The starting design was a 117-residue nanobody against Gel scht, a protein from the Telluria group; the target sequence may represent only one domain of it.

Target sequence: MKTLIAALAATLTLGAAHAADVMVQVKPTPGYHLNQQELNDLEQSFALSNGQTLKVTTDMTRIFVQVGRGSWVEIFPVAKDRFKSNAGTEFEFRDDNETVAIANFGLLPMAKAPARAMVLARR

Starting nanobody: QLQLVESGGGLVQAGGSLRLSCTASGSASQMGWFRQGPGKEREFVAYINLIIDSTYYADSVKGRFTISRDNAKNTLYLQMNSLKSEDTAVYYCAARVFGNNTSDDVWGKGTRVTVSS

Computed backbone of the complex, before any changes:
């Protein structure tokens, strides 16, 4: 029943507790996996120390970030509260997602900083 | 508070088509359709992330149902083709507002779809 369970595992946190319990299981991939509550808690805007805004949105189990009006970039969990983009930007969420430390910030589209800049963001 | 109003439900013959609408009173980051058939639990039907414009469907409706939206009208659609009797249900629109650090989603009252054989 893996296929049916995968379909029933699709989590859409749009409503009653039952919706929050249903998750689509994406094909197994290596790495750390977030539950739906953890994913929902990430969707927020953060003020960056350089004056720009970081936005985080989720799409089922996928996570995307945007700086200013730049393109959305997918980030991948690598450990609890830690994420990495394919280009090498690293994210560490702290204090119950109130702040995030970002290494290699300048690799993000439209980032106003050198490639290897370290930047803090706060909700 | 965001409010959702569904419409477009009705009686339709098996094999027929129907389009549901859900008009939102404001912006949402994610929206979806759920349904509850007689004597069944509410189940996921279709989802759209309105920020990155991605869509997902339950296996039971893939290839038959299409979720879409009209940004100018703040309206979400569910085009339902090749309807079957098992599609009979009350269909609910649901939405999540960006930046609402909450698990409380907004739900419409639902619209009834009855597929007769």
């Amino acid at each position: 029943m893996k296929t049916l369970i995968a379909a029933l595992a699709a989590t859409l946190t749009l409503g009653a507790a039952h919706a929050a319990d249903v998750m689509v299981q994406v094909k197994p991939t290596p790495g750390y996996h977030l539950n739906q509550q953890e994913l929902n808690d990430l969707e927020q805007s953060f003020a960056l120390s350089n004056g720009q805004t970081l936005k985080v949105t989720t799409d089922m189990t996928r996570i995307f970030v945007q700086v200013g009006r730049g393109s959305w970039v997918e980030i991948f969990p690598v450990a609890k509260d830690r994420f990495k983009s394919n280009a090498g930007t690293e994210f560490e969420f702290r204090d119950d997602n109130e702040t995030v430390a970002i290494a290699n910030f300048g690799l993000l589209p439209m980032a106003k900083a050198p490639a290897r800049a370290m930047v803090l963001a706060r909700r | 508070q965001l409010q959702l109003v569904e419409s477009g439900g009705g009686l339709v013959q098996a094999g027929g088509s129907l389009r549901l609408s859900c008009t939102a009173s404001g912006s949402a980051s994610q929206m979806g359709w759920f349904r509850q058939g007689p004597g069944k639990e509410r189940e996921f039907v279709a989802y759209i992330n309105l920020i990155i414009d991605s869509t997902y469907y339950a296996d039971s409706v893939k290839g038959r149902f299409t979720i879409s939206r009209d940004n100018a009208k703040n309206t979400l659609y569910l085009q339902m083709n090749s309807l079957k009797s098992e599609d009979t249900a009350v269909y609910y629109c649901a939405a999540r507002v960006f930046g609402n650090n909450t698990s409380d989603d907004v739900w419409g009252k639902g619209t009834r779809v009855t597929v007769s054989s």

All structures here were computational predictions, and every outcome was calculated from the modelled interface rather than measured. Residues are numbered sequentially along each chain, not by an antibody scheme.

All three binding loops (CDRs) met the target. In CDR1, Ser29 and Gln30 hydrogen-bonded to target Glu43. The CDR2 region, from Tyr47 to Tyr56, lay against target residues Thr57 to Met60, along with Phe64 and Trp72. In CDR3, Arg96 hydrogen-bonded to target Asn40, and Phe98 rested on target Glu43, Gln44 and Lys55. Each variant was compared with its parent, the best design up to that point.

## Variant 1: Gly99Tyr

Gly99 in CDR3, which only grazed target Glu43 and Gln44, was replaced by tyrosine. Predicted binding was weaker. The variant had no reliable pose, so a lack of room for the ring was only a possible explanation.

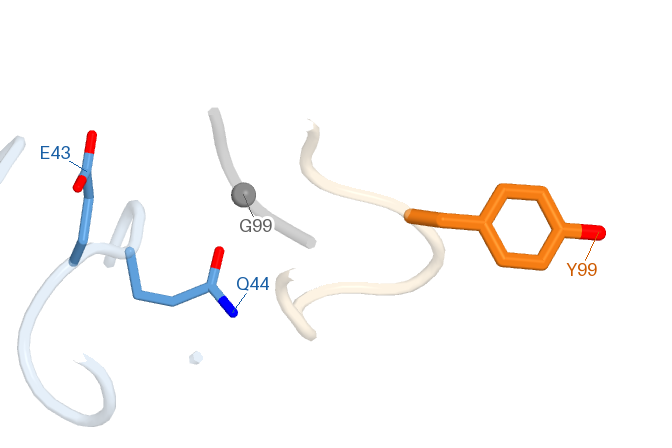
Gly99Tyr laid onto the parent's pose, with the old residue in gray, the new side chain in orange and target Glu43 and Gln44 in blue. Here and below, any dashes link polar atoms that lie close in one sampled model; only those that persist from model to model count as bonds in the text.

## Variant 2: Gly99Leu

The same glycine, beside target Glu43 and Gln44, became leucine. This variant scored below the parent and could not be placed with confidence. Since aromatic and aliphatic side chains both fared poorly, glycine's small size or backbone freedom probably mattered.

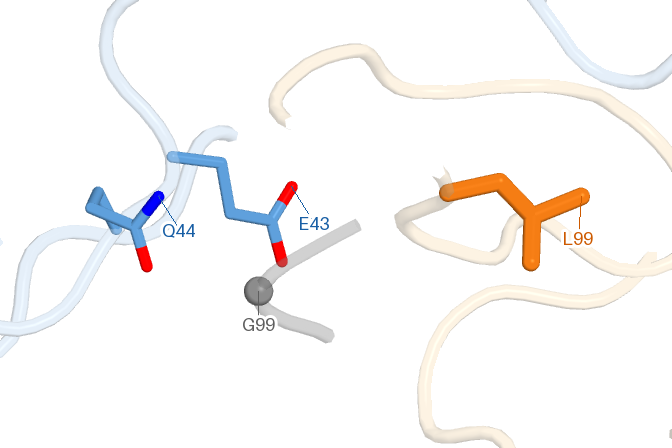
Gly99Leu laid onto the parent's pose, beside target Glu43 and Gln44.

## Variant 3: Tyr47Arg and Asn101Leu

Tyr47, at the start of CDR2 and against target Met60, became arginine, while Asn101 in CDR3, which brushed target Asp41, became leucine. The predicted effect was negative. No dependable pose emerged. A charged group may have suited methionine less well than a ring, but neither mutation was tested alone.

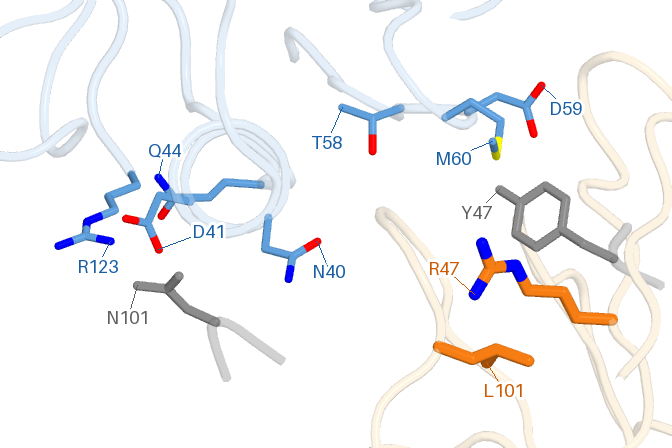
Tyr47Arg and Asn101Leu, with target residues including Asp41, Asp59 and Met60.

## Variant 4: Phe98Trp and Asp105Phe

Phe98, lying on target Glu43, Gln44 and Lys55, was enlarged to tryptophan, and Asp105, a CDR3 residue without a steady contact, became phenylalanine. Predicted affinity fell. The pose was too uncertain to show whether the larger ring or the replacement of the acid was responsible.

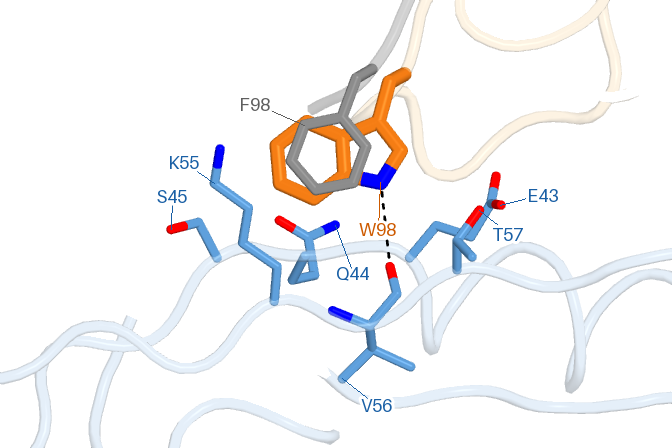
Phe98Trp among target residues including Glu43, Gln44 and Lys55.

## Variant 5: Arg96Gly

Mutating Arg96 to glycine removed the side chain that hydrogen-bonded to target Asn40. Predicted binding weakened, and no pose could be assigned with confidence. Arginine's long reach and hydrogen-bond donors probably helped anchor CDR3, and glycine may also have loosened the loop.

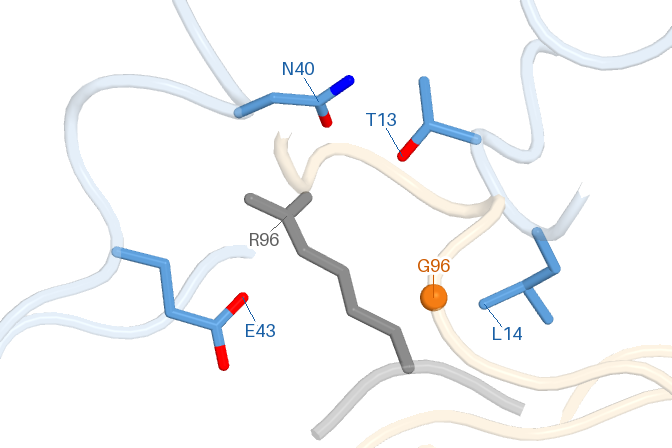
Arg96Gly laid onto the parent's pose, with target residues including Asn40 and Glu43.

## Variant 6: Ile52Phe

Ile52 in CDR2, nestled against target Asp59, Phe64 and Trp72, became phenylalanine. The variant scored about level with the parent, which was retained. In a shifted pose, the ring kept those partners and also reached target Thr57. This partly aromatic patch seemed to accept either hydrophobic shape.

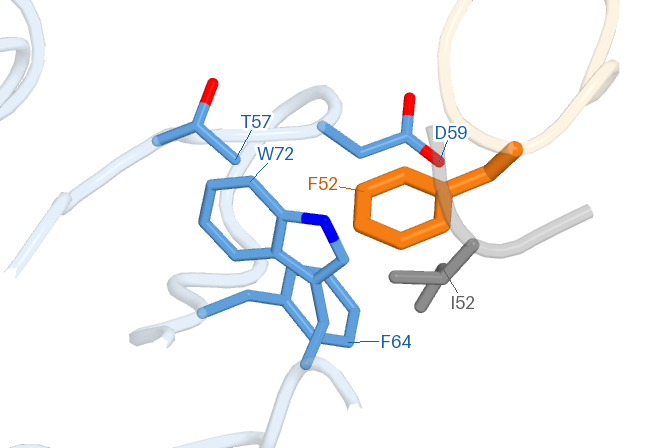
Ile52Phe with target Thr57, Asp59, Phe64 and Trp72.

## Variant 7: Ser103Pro and Asp105Leu

Ser103 and Asp105 in CDR3, neither in steady contact with the target, became proline and leucine. Predicted affinity was essentially unchanged, and the pair was not kept. Pro103 skimmed target Asn40, while Leu105 found no lasting partner. As the pose moved, binder Asn101 gained a hydrogen bond to target Gln44 and binder Gln30 lost its bond to target Glu43, changes that may have cancelled out.

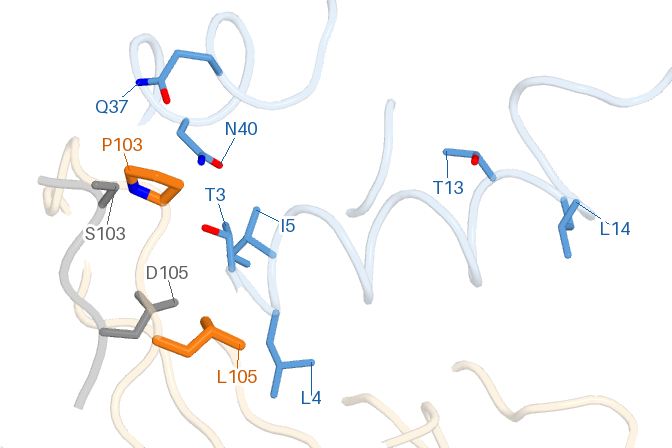
Ser103Pro and Asp105Leu, with target residues including Leu4, Gln37 and Asn40.

## Variant 8: Gln30Arg and Tyr47Phe

Gln30, hydrogen-bonded to target Glu43, became arginine, and Tyr47, against target Met60, became phenylalanine. The predicted effect was neutral, so the parent stayed. In an altered pose, Arg30 formed a salt bridge with target Glu43 and hydrogen bonds to target Asn40 and Thr58. Phe47 lay on target Leu8 instead of Met60, and binder Asn49 traded packing against target Asp59 for a hydrogen bond to Thr57. The new polar contacts may have been offset by the rearranged packing.

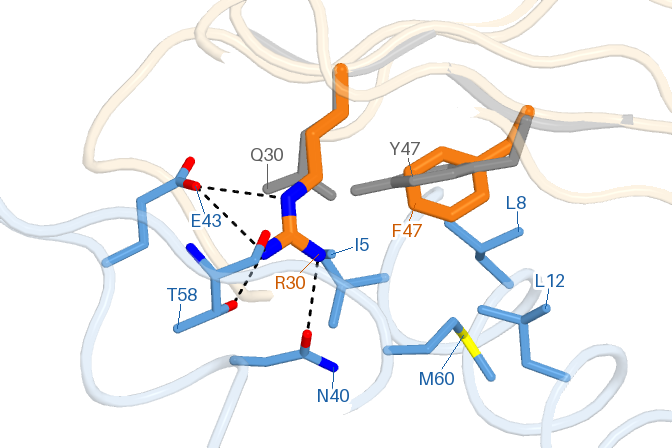
Gln30Arg and Tyr47Phe, with the parent laid onto the new pose near target Leu8, Asn40, Glu43, Thr58 and Met60.

## Variant 9: Asn101Lys

Asn101, in faint contact with target Asp41, became lysine. Predicted binding was stronger, and this variant became the parent. With the pose shifted, Lys101 lay against target Asp41 and hydrogen-bonded to the backbone of target Asp96. A long, positive side chain plausibly suited these acidic surroundings, despite the like charge of nearby target Arg123 and the loss of packing between binder Asn49 and target Asp59.

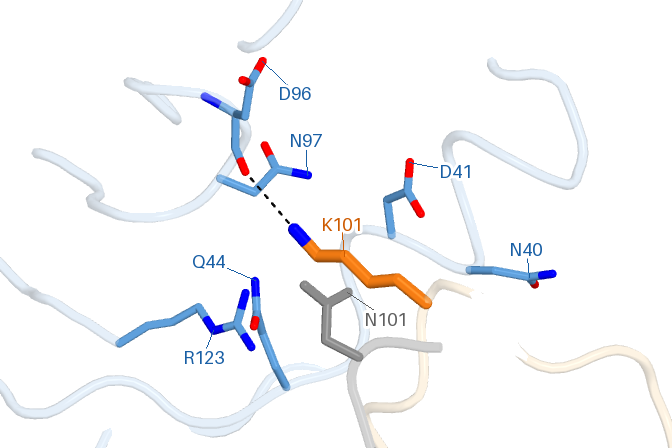
Asn101Lys with target residues including Asp41, Asp96 and Arg123.

## Variant 10: Ile51Leu and Asn100Ser

Ile51 in CDR2, resting on target Thr57 and Trp72, became leucine, and Asn100 in CDR3, without a steady contact, became serine. Predicted affinity rose sharply, and both mutations were carried forward. Leu51 kept the packing and added a hydrogen bond from its backbone to target Trp72, while Ser100 had no regular partner. Moving the side-chain branch away from the backbone may have let CDR2 settle better, but serine could also have acted through the shape of CDR3.

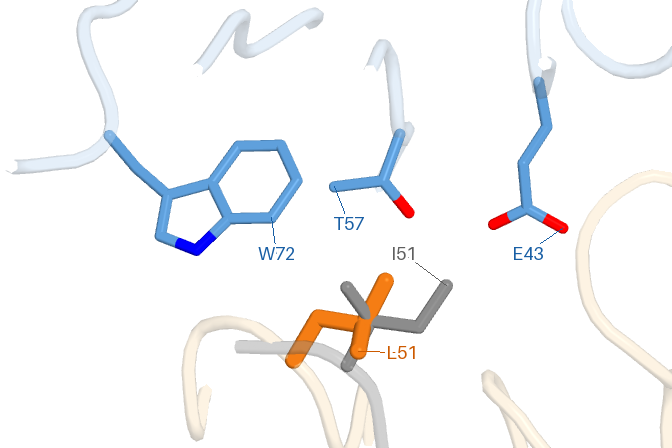
Ile51Leu with target Glu43, Thr57 and Trp72.

## Variant 11: Arg96Tyr and Lys101Ser

Arg96 became tyrosine and Lys101 became serine. In the new parent, the arginine touched target Ile5 and hydrogen-bonded to Asn40, while the lysine formed a salt bridge with target Glu98 and lay against Arg123. The variant scored far below the parent and had no trustworthy pose. Removing two positive side chains near acidic target residues was a likely cause, though their shares could not be separated.

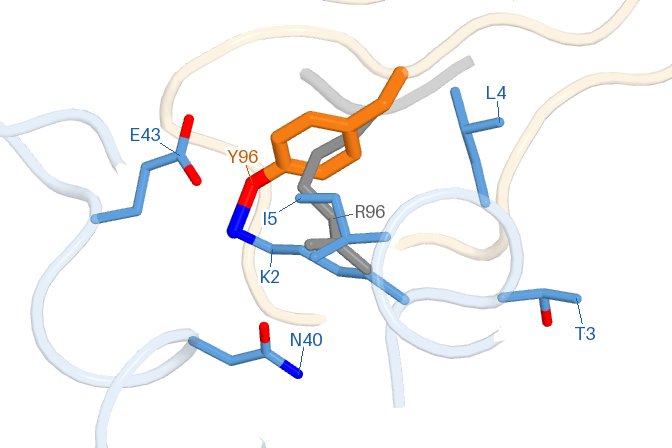
Arg96Tyr with target residues including Ile5, Asn40 and Glu43.

## Variant 12: Asp105Ser

Asp105, which in this parent lay against target Thr3 and Leu4 and hydrogen-bonded to the Leu4 backbone, became serine. The predicted effect was negative. Ser105 held no steady contact, although the shifted pose gave binder Gly99 a backbone-to-backbone hydrogen bond with target Glu43. Serine was perhaps too short to hold the target's N-terminus, a contact Asp105 had lacked when the pair containing Asp105Leu proved neutral.

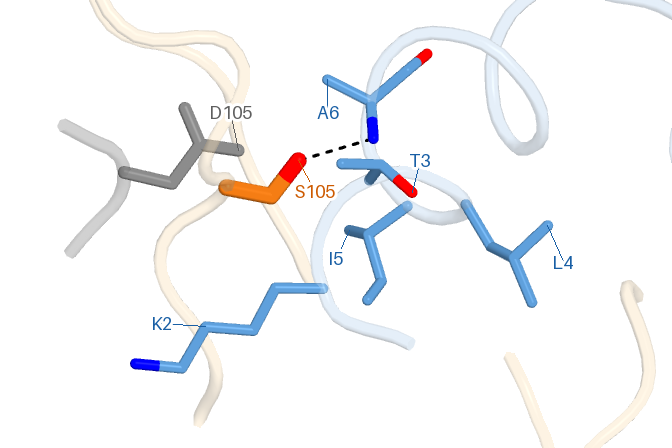
Asp105Ser beside target residues Lys2 to Ala6.

## Variant 13: Gly99Arg

Gly99, whose backbone now hydrogen-bonded to target Gln44, became arginine. Predicted binding was much weaker. Arg99 found no stable partner, and the pose moved: binder Ser29 lost its bond to target Glu43, and binder Phe98 left target Ser45 and Lys55. Together with the tyrosine and leucine results, this suggested that the loop could not seat properly with a bulky residue here.

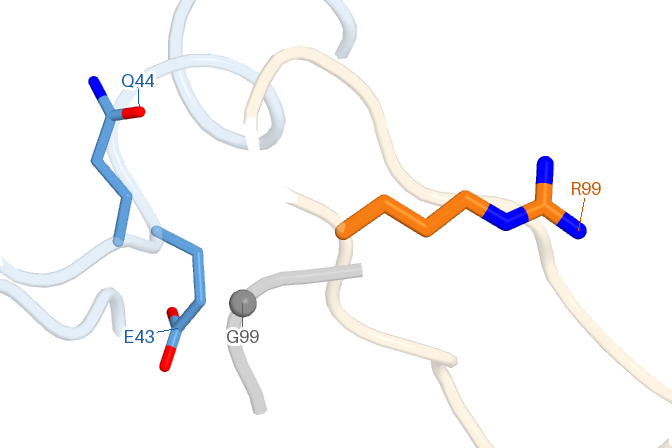
Gly99Arg beside target Glu43 and Gln44.

## Variant 14: Tyr47Asn

Tyr47, which now contacted target Leu8, Asp59 and Met60 and hydrogen-bonded to the Thr58 backbone, became asparagine. Predicted affinity fell. Asn47 reached only Met60. Binder Ile52 and Tyr56 lost contacts with target Asp59, as did binder Phe34 with target Leu8. New hydrogen bonds from binder Ser54 and Thr102, to target Arg62 and Asn40 respectively, apparently could not make up for the ring's broad packing.

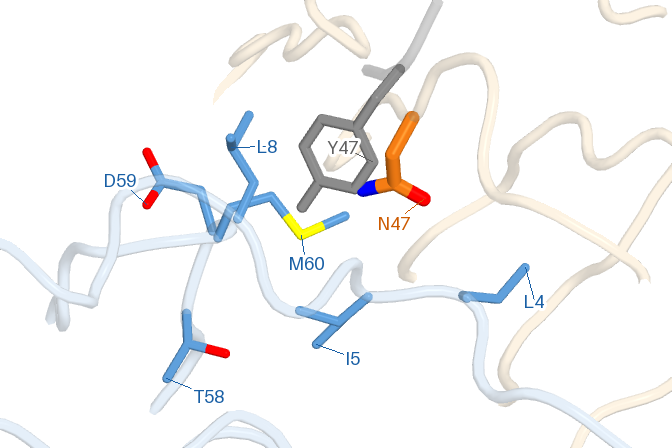
Tyr47Asn with target residues including Leu8, Thr58, Asp59 and Met60.

## Variant 15: Ser54Glu

Ser54 in CDR2, which sat against target Asp59 and hydrogen-bonded to it, became glutamate. The predicted effect was strongly negative. No reliable pose was obtained, but replacing a small hydrogen-bond donor with a larger acid beside an aspartate probably brought both repulsion and crowding.

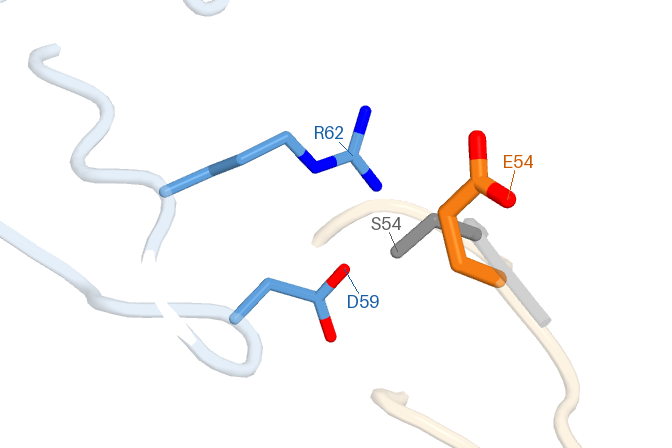
Ser54Glu with target Asp59 and Arg62.

## Variant 16: Tyr47Leu

Leucine replaced Tyr47, the partner of target Leu8, Thr58, Asp59 and Met60. The variant scored below the parent. Like asparagine, leucine kept only Met60; binder Tyr56 again lost its hydrogen bond to target Asp59, while binder Thr102 gained one to target Asn40. Hydrophobicity alone seemed insufficient. The ring may have been what counted, since phenylalanine had been tolerated, albeit alongside Gln30Arg in an earlier parent.

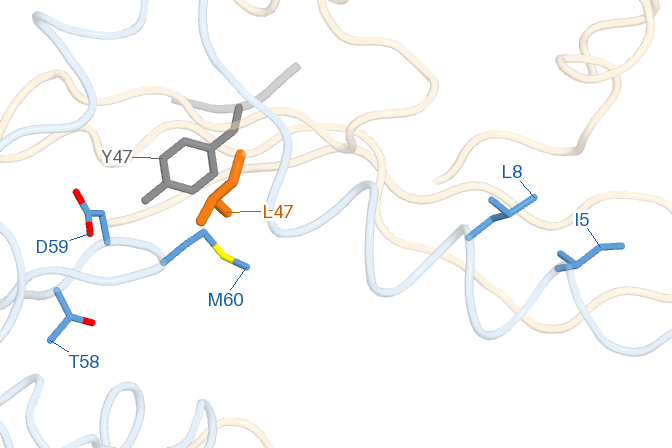
Tyr47Leu with target Ile5, Leu8, Thr58, Asp59 and Met60.

## Variant 17: Ser29His and Lys101Thr

Ser29, hydrogen-bonded to target Glu43, became histidine, and Lys101, salt-bridged to target Glu98, became threonine. Predicted affinity fell steeply. His29 kept the hydrogen bond, but Thr101 had no steady contact, and the shifted pose drew binder Tyr47 off target Met60. Loss of the lysine was the likelier cause, although a cost from histidine could not be excluded.

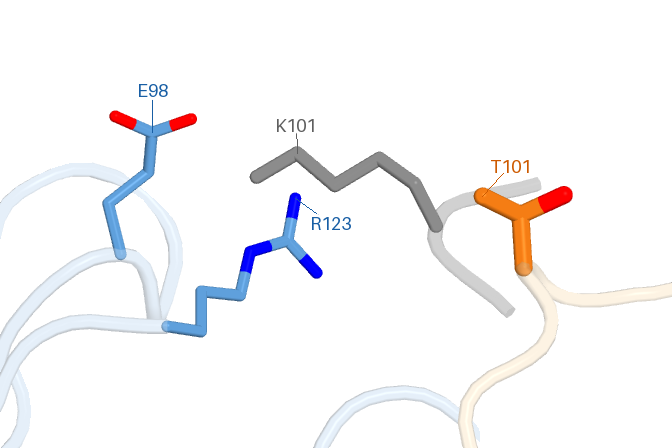
Lys101Thr with target Glu98 and Arg123.

## Variant 18: Asp104Phe

Asp104 in CDR3, which had no lasting contact with the target, became phenylalanine. The predicted effect was positive, and the mutation was kept. Phe104 made no steady contact either, so direct packing did not explain the gain. In the shifted pose, binder Tyr47 gained a hydrogen bond to target Asp59, and binder Arg96 engaged target Glu43 and the Asn40 backbone. Binder Phe34 and Phe98 lost target Leu8 and Lys55, respectively. A change in loop shape or the removal of a negative charge may have helped indirectly.

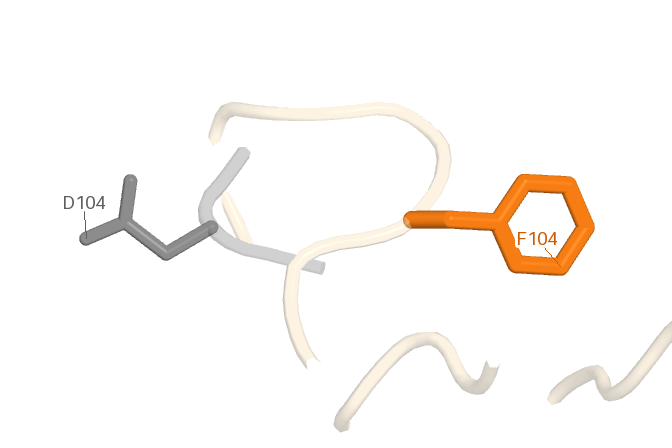
Asp104Phe with the parent laid onto the new pose and no target residue close enough to draw.

## The final design

The best design carried Ile51Leu, Asn100Ser, Asn101Lys and Asp104Phe. Its predicted binding was far stronger than that of the starting nanobody, and its interface was modelled with confidence.

Final nanobody: QLQLVESGGGLVQAGGSLRLSCTASGSASQMGWFRQGPGKEREFVAYINLLIDSTYYADSVKGRFTISRDNAKNTLYLQMNSLKSEDTAVYYCAARVFGSKTSFDVWGKGTRVTVSS

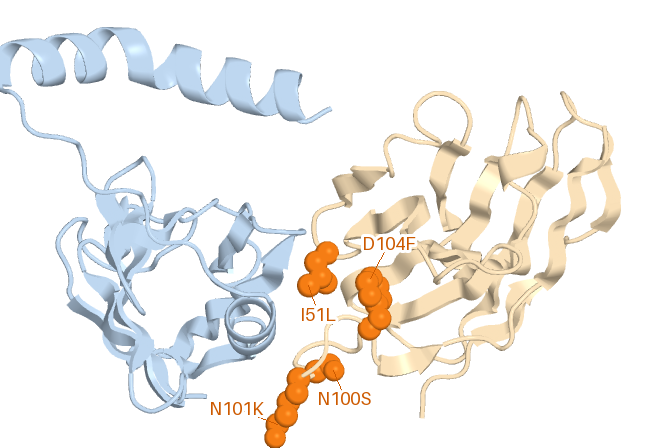
The whole final complex, with the target in pale blue, the binder in pale orange and the side chains that differ from the start as orange spheres.

Around target Thr57 to Met60, Phe64 and Trp72, the predictions favored hydrophobic packing supported by hydrogen bonds. In the binder this meant an aromatic ring at 47, leucine at 51 (tested only with Ser100), and a hydrophobic residue at 52. Binder Asn49 bonded to target Thr57 and Thr58, and the small, uncharged Ser54 to target Asp59.

Around target Asn40 and Glu43, they favored hydrogen-bond donors at binder positions 29 and 30, arginine at 96 and glycine at 99, with Phe98 providing packing. Lysine was preferred at 101, although its partners varied with the pose and it finally bonded through its backbone to target Gln37 and Asn40. Phenylalanine was favored at 104 without a steady contact of its own.

The predictions argued against bulk at binder position 99, an acid at 54, non-aromatic residues at 47, serine in place of Asp105, and removal of the long, positive side chains at 96 and 101.